Interviewer: The target is a tail assembly protein: MTTNSPVVVTMKDIRACKMCSGGTRDFFRRHNMDWSKFLAEGLPEEQFIATGDAMAMQVVNKARERHGR

The starting design is an antibody Fv: VH: EVQLVESGGALVQPGRSLRLSCAASGFSSDGGAMHWVRQAPGKGLEWVSGIADFGGGTGYADSVKGRFTISRDNAKNSLYLQVNSLRAEDTALYYCVKIVALVNKSSGPVTRNYYWGQGTLVTVSS VL: DIVMTQFPLSLPVTPGEPASISCRSSQSLQVSPGIYLLDWYLQKPGQSPQLLIYLNSRRTSGVPDRFSGSGSGTDFTLKISRVEAEDVGVYYCMQFRDPRTFGQGTRLEIK

A model of the two together, with the target as the first chain:
């Protein structure tokens, strides 16, 4: 039995929500989120959840689905 | 100094329409998630509508779906609410709300604040 | 919409004593383990509301540590360890899981 990894949001999840990379970069800038780290390894779901943004929550939902949650 | 200034509230008859406006100033960036929240006289808070930070996703409370339309103009740093087919139960002070949430790069907590205007009063009476 | 029920609706408190405000949601507000989509607001007399606690348990900058939030699932509590005169107002819980709804409010008054 394998333990679940922490849910990490990546560009796959952005694309699954049909959001463009330009709009995502602006979102990251407005929330002080690390764009380079996101592209390289993703970011933990908590950063997206904590923004309280409805579209960020849709992205988290896709990431959780991808992780089998 | 951040400011949100609402306008467009009035006394109107049932079935009429209004356009509420909210001018934002002093924020470090344009855009971001914004909402309309109303408070009927002597009553509690009710979320009415919101527009997401990016992607333009909008949402509405069931009580206003099909009658209210939220929009924004980033060039003017403005949020709008078109309120149609007004009813007596829509009588309220309408607040513009902007959410600012910042991730602390040093692994600190996310800072989240809601900025509220002073409200614009809509009164719907026969 | 998710219904938020607060109790009590009116809460008279002697200064220096603790206060506890409860909020119940009609559906779970959990989005992941330990993370609940619930905020607490205070509306002081004559003012716009202000955010006190976000994500159930995280204090906003400038909020004294006598305020704390706890709970899980559908049951949440805001506690004030020692009520002060400046704490007077109406406290609201708000869920933002789908879409956003406030509780009815709890009016805290000093006796």
């Amino acid at each position: 039995m394998t333990t679940n990894s922490p849910v990490v949001v990546t560009m796959k999840d952005i694309r699954a929500c049909k959001m463009c990379s330009g709009g995502t970069r602006d979102f990251f800038r407005r929330h002080n989120m690390d764009w380079s780290k996101f592209l390289a390894e993703g970011l933990p779901e908590e950063q997206f959840i904590a923004t309280g943004d409805a579209m960020a929550m849709q992205v988290v939902n896709k990431a959780r689905e991808r992780h089998g949650r | 100094e951040v400011q949100l200034v609402e306008s467009g509230g009035a006394l109107v008859q049932p079935g009429r329409s209004l356009r509420l406006s909210c001018a934002a100033s002093g924020f470090s960036s344009d855009g971001g998630a914004m909402h309309w929240v109303r408070q009927a006289p002597g009553k509690g808070l009710e979320w009415v509508s919101g527009i997401a930070d990016f992607g333009g996703g909008t949402g509405y409370a069931d009580s206003v779906k099909g009658r209210f339309t939220i929009s924004r103009d980033n060039a003017k740093n403005s949020l709008y609410l078109q309120v149609n087919s007004l009813r007596a139960e829509d009588t309220a002070l309408y607040y513009c709300v902007k959410i600012v949430a910042l991730v602390n790069k040093s692994s600190g907590p996310v800072t989240r604040n809601y900025y509220w205007g002073q409200g614009t009063l809509v009164t719907v009476s026969s | 919409d998710i219904v938020m029920t607060q109790f009590p609706l009116s809460l008279p408190v002697t200064p220096g004593e603790p206060a506890s405000i409860s909020c119940r949601s009609s559906q779970s507000l959990q989005v992941s383990p330990g993370i609940y989509l619930l905020d607490w607001y205070l509306q002081k007399p004559g003012q716009s509301p202000q955010l006190l606690i976000y994500l159930n348990s995280r204090r906003t900058s400038g909020v004294p540590d006598r305020f704390s939030g706890s709970g899980s699932g559908t049951d949440f509590t805001l506690k004030i360890s020692r009520v002060e005169a400046e704490d007077v107002g109406v406290y609201y819980c708000m869920q933002f899981r789908d879409p956003r709804t406030f509780g009815q409010g709890t009016r805290l008054e000093i006796k």

How does it sit?

Designer: Numbering each chain sequentially, heavy-chain Asp53 and Phe54 in CDR-H2 lie against target Phe27, while CDR-H3 runs along target His31 and Asn32. The light chain covers target Glu45, Ile49 and Met57. All structures and binding effects here are computed predictions, not measurements.

Interviewer: Do heavy-chain glycine 32 to leucine and lysine 105 to glutamine enhance affinity over this starting reference?

Designer: No, predicted affinity is comparable, so neither is kept. Leucine reaches target Arg30 and His31, and glutamine hydrogen-bonds to target Asn32, which lysine only rested against. The added contacts bring no evident benefit.

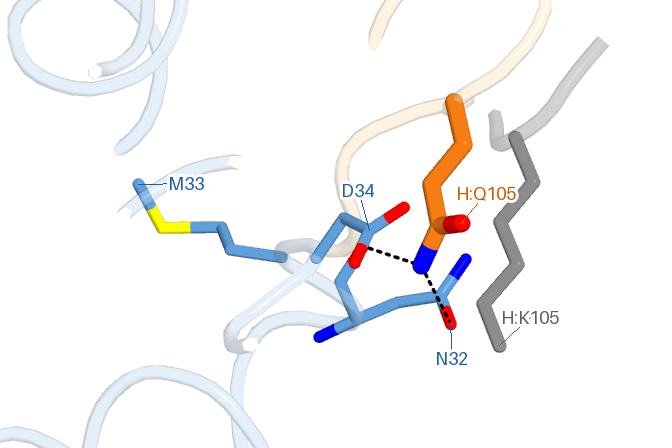
Heavy-chain lysine 105 to glutamine, old side chain gray and new orange, with target Asn32, Met33 and Asp34 in blue. Dashes in these pictures mark polar contacts in a single prediction; the text follows the consensus of the predictions, so the two can differ.

Interviewer: Is less affinity retained with heavy-chain glycine 57 to lysine and valine 100 to leucine, plus light-chain valine 31 to tyrosine?

Designer: No, about the same is predicted, and the reference stays. Tyrosine extends valine's packing to target Val60 and Arg64. Lysine meets target Met55 as heavy-chain Ala52 leaves it, and position 100 makes no lasting contact either way.

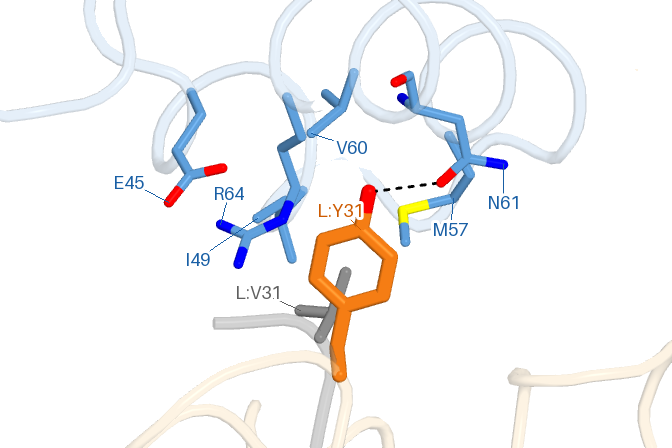
Light-chain valine 31 to tyrosine, with target Ile49, Met57, Val60, Asn61 and Arg64.

Interviewer: Would heavy-chain serine 29 to asparagine, glycine 31 to alanine and alanine 52 to leucine disrupt binding?

Designer: Yes, predicted binding is severely disrupted, and no reliable placement emerges. Heavy-chain Ala52 sits against target Met55, so leucine may crowd that spot, though its effect isn't isolated.

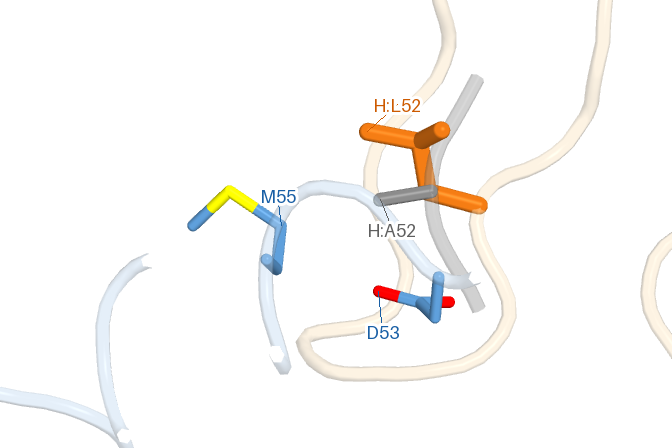
Heavy-chain alanine 52 to leucine, with target Asp53 and Met55.

Interviewer: Would heavy-chain alanine 33 to asparagine, alanine 52 to serine and glycine 57 to lysine be worth keeping?

Designer: Yes, modelled binding improves, making this the reference. Serine trades alanine's contact with target Met55 for a hydrogen bond to target Asp53, while lysine covers that methionine. Asparagine only grazes the target. A small hydroxyl plausibly suits the nearby carboxylate, but the edits share the credit.

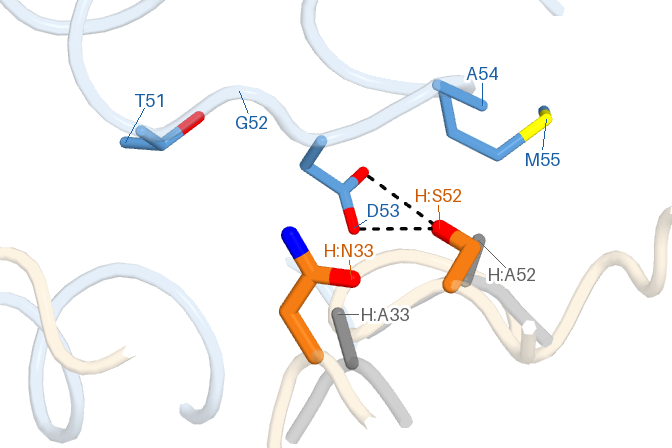
Heavy-chain alanine 52 to serine and alanine 33 to asparagine, with target Thr51 through Met55.

Interviewer: Which way does affinity shift with heavy-chain glycine 32 to tyrosine, aspartate 53 to alanine and alanine 101 to glutamine?

Designer: Downward, in the prediction. Removing aspartate's carboxylate costs a salt bridge to target Arg30 and a hydrogen bond to target His31. Tyrosine leaning on that arginine and glutamine bonding to target Thr51 apparently cannot compensate.

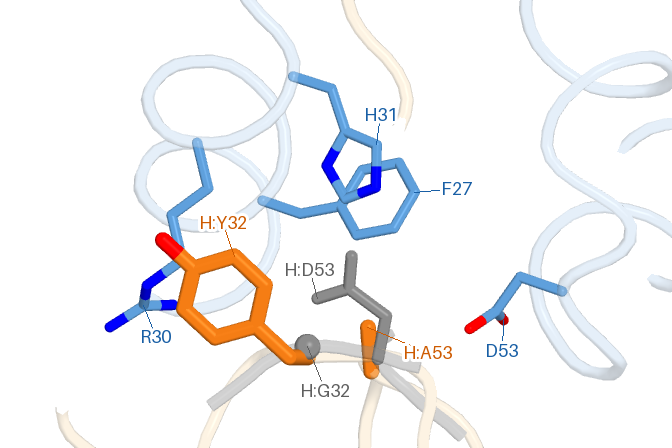
Heavy-chain aspartate 53 to alanine and glycine 32 to tyrosine, with target Phe27, Arg30 and His31.

Interviewer: Is there an affinity gain from heavy-chain lysine 57 to tyrosine and alanine 101 to histidine, plus light-chain phenylalanine 96 to histidine?

Designer: No, predicted affinity falls sharply. The old residues touch target Met55, Thr51 and Gly52, respectively. A ring at 101 may be too bulky, but the variant's pose is too uncertain to tell.

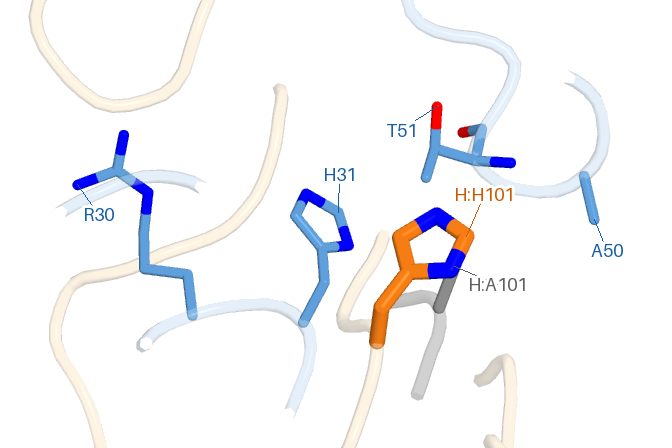
Heavy-chain alanine 101 to histidine, laid onto the reference pose, with target His31, Ala50 and Thr51.

Interviewer: Do heavy-chain phenylalanine 54 to methionine and light-chain leucine 55 to methionine enhance affinity?

Designer: Yes, computed affinity is enhanced, and both carry forward. Heavy-chain Met54 keeps target Met19, Phe27 and Met55, gives up target Ile14 and Thr24, and adds a backbone hydrogen bond to target Asp53. Light-chain Met55 reaches target Ile49 as well as Ala50. Flexible nonpolar side chains may fit these surfaces better.

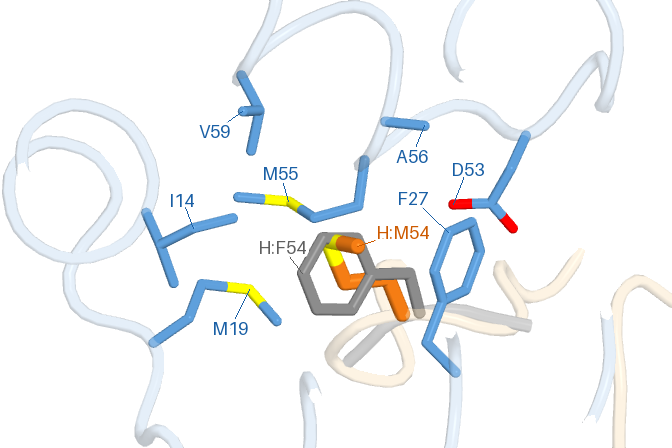
Heavy-chain phenylalanine 54 to methionine, with target Met19, Phe27, Asp53 and Met55.

Interviewer: Is less affinity retained with heavy-chain glycine 31 to arginine, aspartate 53 to glutamate and methionine 54 to isoleucine?

Designer: Yes, less is predicted. Glutamate preserves the salt bridge but approaches the negative target Asp53, to which position 54 loses its backbone bond. The new arginine lies near target Arg30. Repulsion between like charges may contribute.

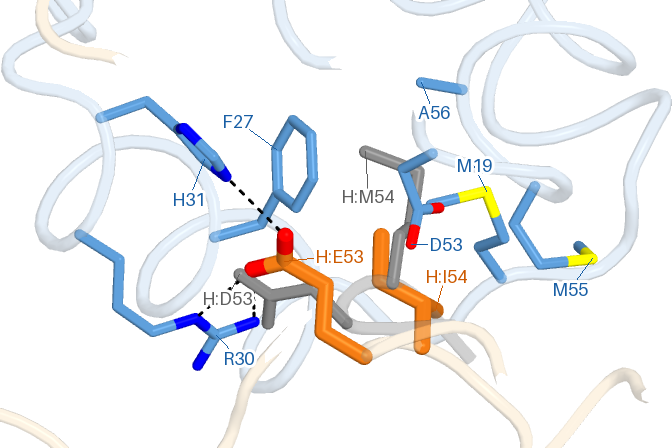
Heavy-chain methionine 54 to isoleucine and aspartate 53 to glutamate, with target Phe27, Arg30 and Asp53.

Interviewer: Would heavy-chain aspartate 30 to asparagine and serine 52 to asparagine, plus light-chain isoleucine 35 to glutamine, disrupt binding?

Designer: Yes, modelled binding suffers badly. Glutamine only brushes target Ile49, where isoleucine packed, and heavy-chain Asn33 loses a hydrogen bond to target Gly52. Lost nonpolar contact and extra bulk at 52, now against target Ala54, are plausible causes.

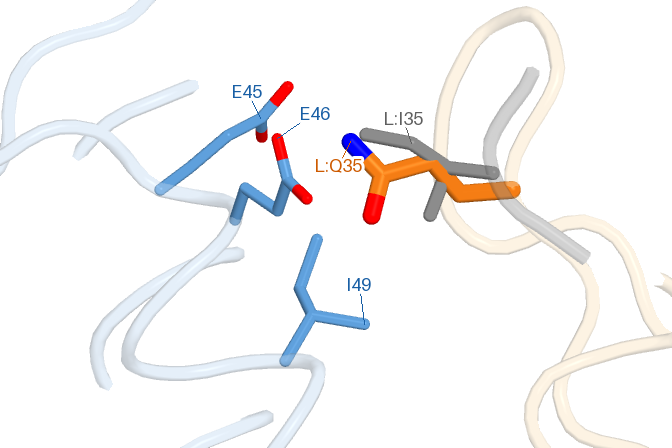
Light-chain isoleucine 35 to glutamine, with target Glu45, Glu46 and Ile49.

Interviewer: Would heavy-chain valine 100 to leucine, with light-chain valine 31 to tyrosine and leucine 37 to valine, be worth keeping?

Designer: Yes, predicted binding improves, and this becomes the reference. Tyrosine spreads beyond target Arg64 onto Ile49, Met57 and Val60. Light-chain Val37 withdraws from target Met57, and heavy-chain Leu100 has no steady partner. The edits at 31 and 100 appeared earlier without a gain, so context seems to matter; perhaps shortening 37 accommodates the ring.

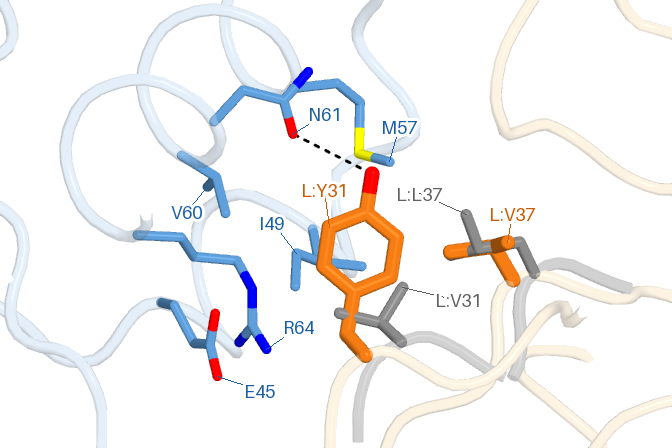
Light-chain valine 31 to tyrosine and leucine 37 to valine, with target Ile49, Met57, Val60 and Arg64.

Interviewer: Which way does affinity move with heavy-chain lysine 57 to arginine, alanine 101 to methionine and valine 103 to threonine?

Designer: Downward; it is expected to drop. Arginine and threonine add hydrogen bonds, but position 103 leaves target Gln47. Methionine takes over target His31 and Ala50 from heavy-chain Leu102 and Val110, suggesting that it displaces its own neighbours.

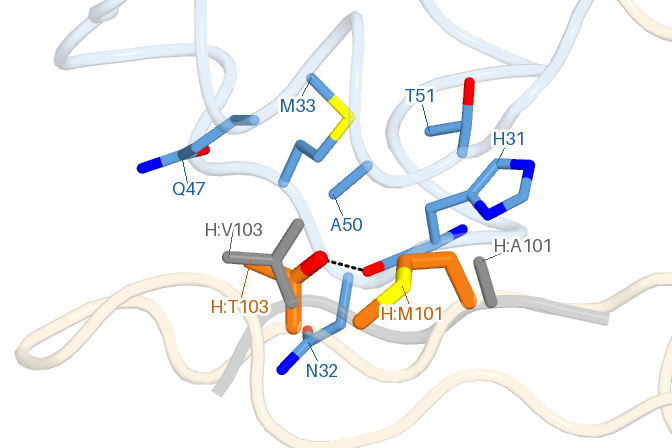
Heavy-chain alanine 101 to methionine and valine 103 to threonine, with target His31, Gln47 and Ala50.

Interviewer: Do light-chain tyrosine 31 to valine, serine 32 to arginine and isoleucine 35 to threonine bring an affinity gain?

Designer: No, computed affinity is greatly reduced. Of tyrosine's packing partners, valine keeps only target Ile49. Arginine forms salt bridges with target Glu45 and Glu46, but puts positive charge beside target Arg64, which serine hydrogen-bonded. Lost packing and repulsion may outweigh the bridges.

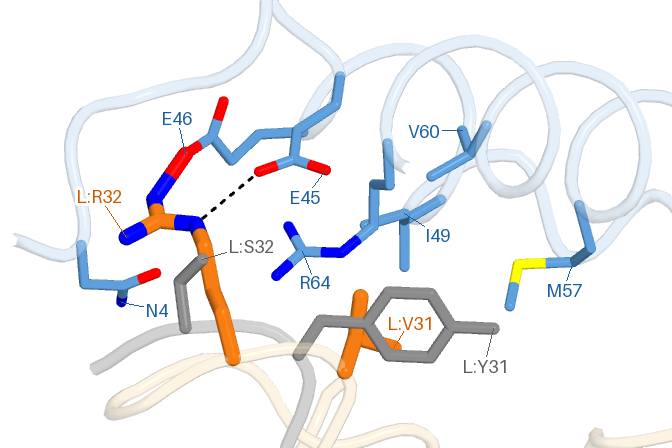
Light-chain tyrosine 31 to valine and serine 32 to arginine, with target Glu45, Glu46, Ile49 and Arg64.

Interviewer: Do heavy-chain isoleucine 99 to threonine, valine 103 to serine and valine 110 to alanine enhance affinity?

Designer: No, predicted affinity is diminished. Serine keeps the backbone bonds but loses valine's packing against target Met33 and Gln47. Alanine scarcely reaches target Ala50, and position 99 stays marginal. This loop seems to need nonpolar contact alongside its hydrogen bonds.

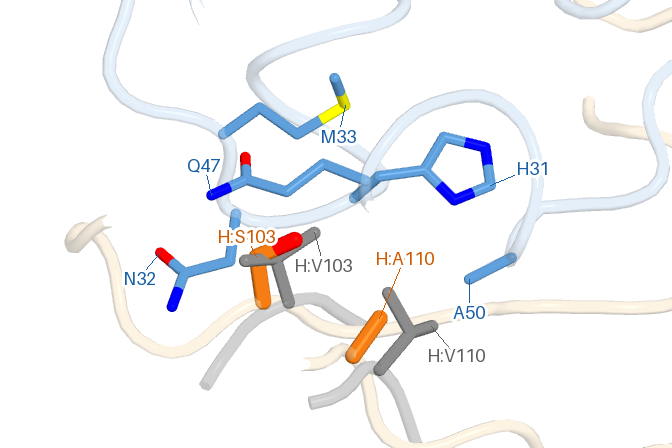
Heavy-chain valine 103 to serine and valine 110 to alanine, with target Met33, Gln47 and Ala50.

Interviewer: Is less affinity retained with heavy-chain glycine 31 to arginine and lysine 105 to glutamine?

Designer: No, modelled affinity is about the same, so the reference stands. Arginine touches target Arg30, unlike glycine, but shares its charge. Glutamine swaps packing against target Asn32 for a bond to its backbone. Both positions appear fairly tolerant.

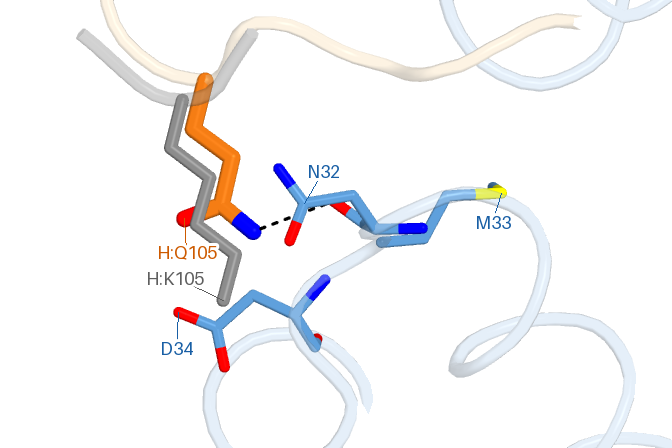
Heavy-chain lysine 105 to glutamine, with target Asn32, Met33 and Asp34.

Interviewer: Would heavy-chain aspartate 53 to asparagine and glycine 55 to aspartate, plus light-chain isoleucine 35 to arginine, disrupt binding?

Designer: Yes, severely, by prediction. Asparagine reduces the salt bridge with target Arg30 to hydrogen bonding, the new aspartate presses a charge against nonpolar target Met55, and arginine abandons target Ile49 for Glu46. Any of these could hurt, despite new salt bridges elsewhere.

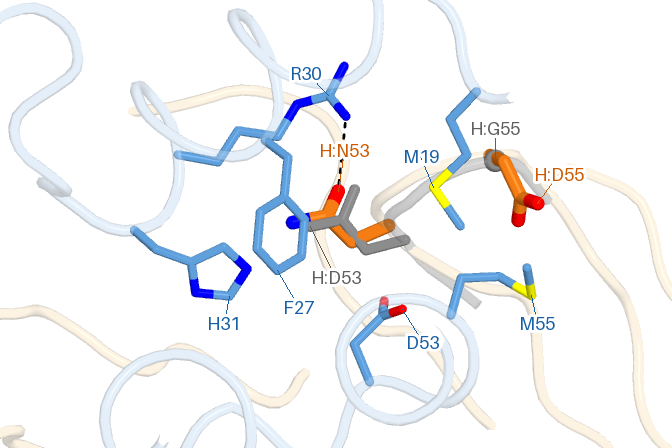
Heavy-chain aspartate 53 to asparagine and glycine 55 to aspartate, with target Arg30, His31 and Met55.

Interviewer: Would heavy-chain aspartate 53 to glutamate and methionine 54 to valine, plus light-chain serine 32 to glutamine, be worth keeping?

Designer: No, predicted binding declines steeply. The edits alter the partners of target Arg30, Phe27 and Glu45, but without a trustworthy pose, contacts cannot explain the loss.

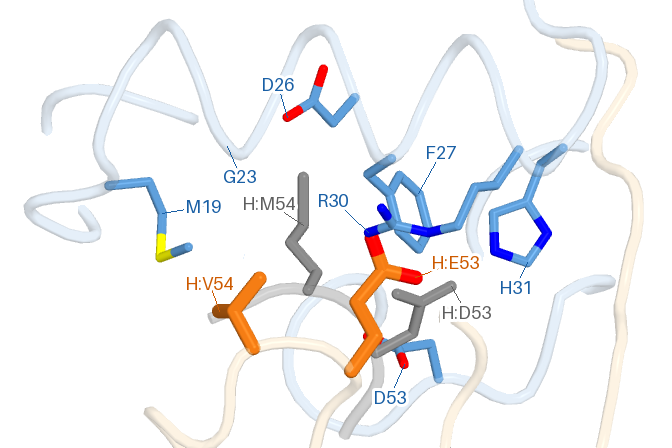
Heavy-chain aspartate 53 to glutamate and methionine 54 to valine, laid onto the reference pose, with target Met19, Phe27 and Arg30.

Interviewer: Which design comes out best?

Designer: The one with heavy-chain Asn33, Ser52, Met54, Lys57 and Leu100, and light-chain Tyr31, Val37 and Met55. Its predicted binding is far better than the start's, with moderate confidence in the interface.

Its sequence is: VH: EVQLVESGGALVQPGRSLRLSCAASGFSSDGGNMHWVRQAPGKGLEWVSGISDMGGKTGYADSVKGRFTISRDNAKNSLYLQVNSLRAEDTALYYCVKILALVNKSSGPVTRNYYWGQGTLVTVSS VL: DIVMTQFPLSLPVTPGEPASISCRSSQSLQYSPGIYVLDWYLQKPGQSPQLLIYMNSRRTSGVPDRFSGSGSGTDFTLKISRVEAEDVGVYYCMQFRDPRTFGQGTRLEIK

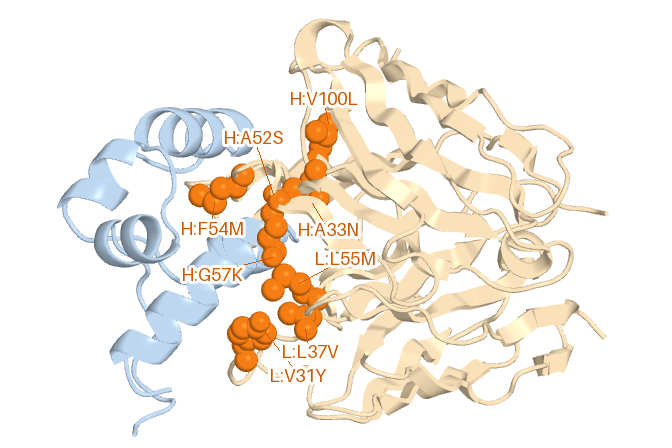
The whole final complex, target pale blue and binder pale orange, with side chains that differ from the start as orange spheres.

Interviewer: What does this target want from a binder?

Designer: The edits come in groups, so single-position lessons are inferences. In the heavy chain, the predictions favor aspartate at 53 facing target Arg30 and His31, flexible methionine at 54 against target Met19 and Phe27, small serine at 52, and lysine at 57 across target Met55. They also favor a compact heavy-chain Ala101 and nonpolar valines at 103 and 110, supporting backbone bonds to target His31 and Asn32.

In the light chain, they favor aromatic Tyr31 and nonpolar Ile35 and Met55 around target Ile49, with serine at 32 bonding to target Glu45 and Arg64. They disfavor replacing heavy-chain Asp53, even conservatively, adding bulk at heavy-chain 52 or 101, and trading nonpolar packing for extra hydrogen bonds or salt bridges.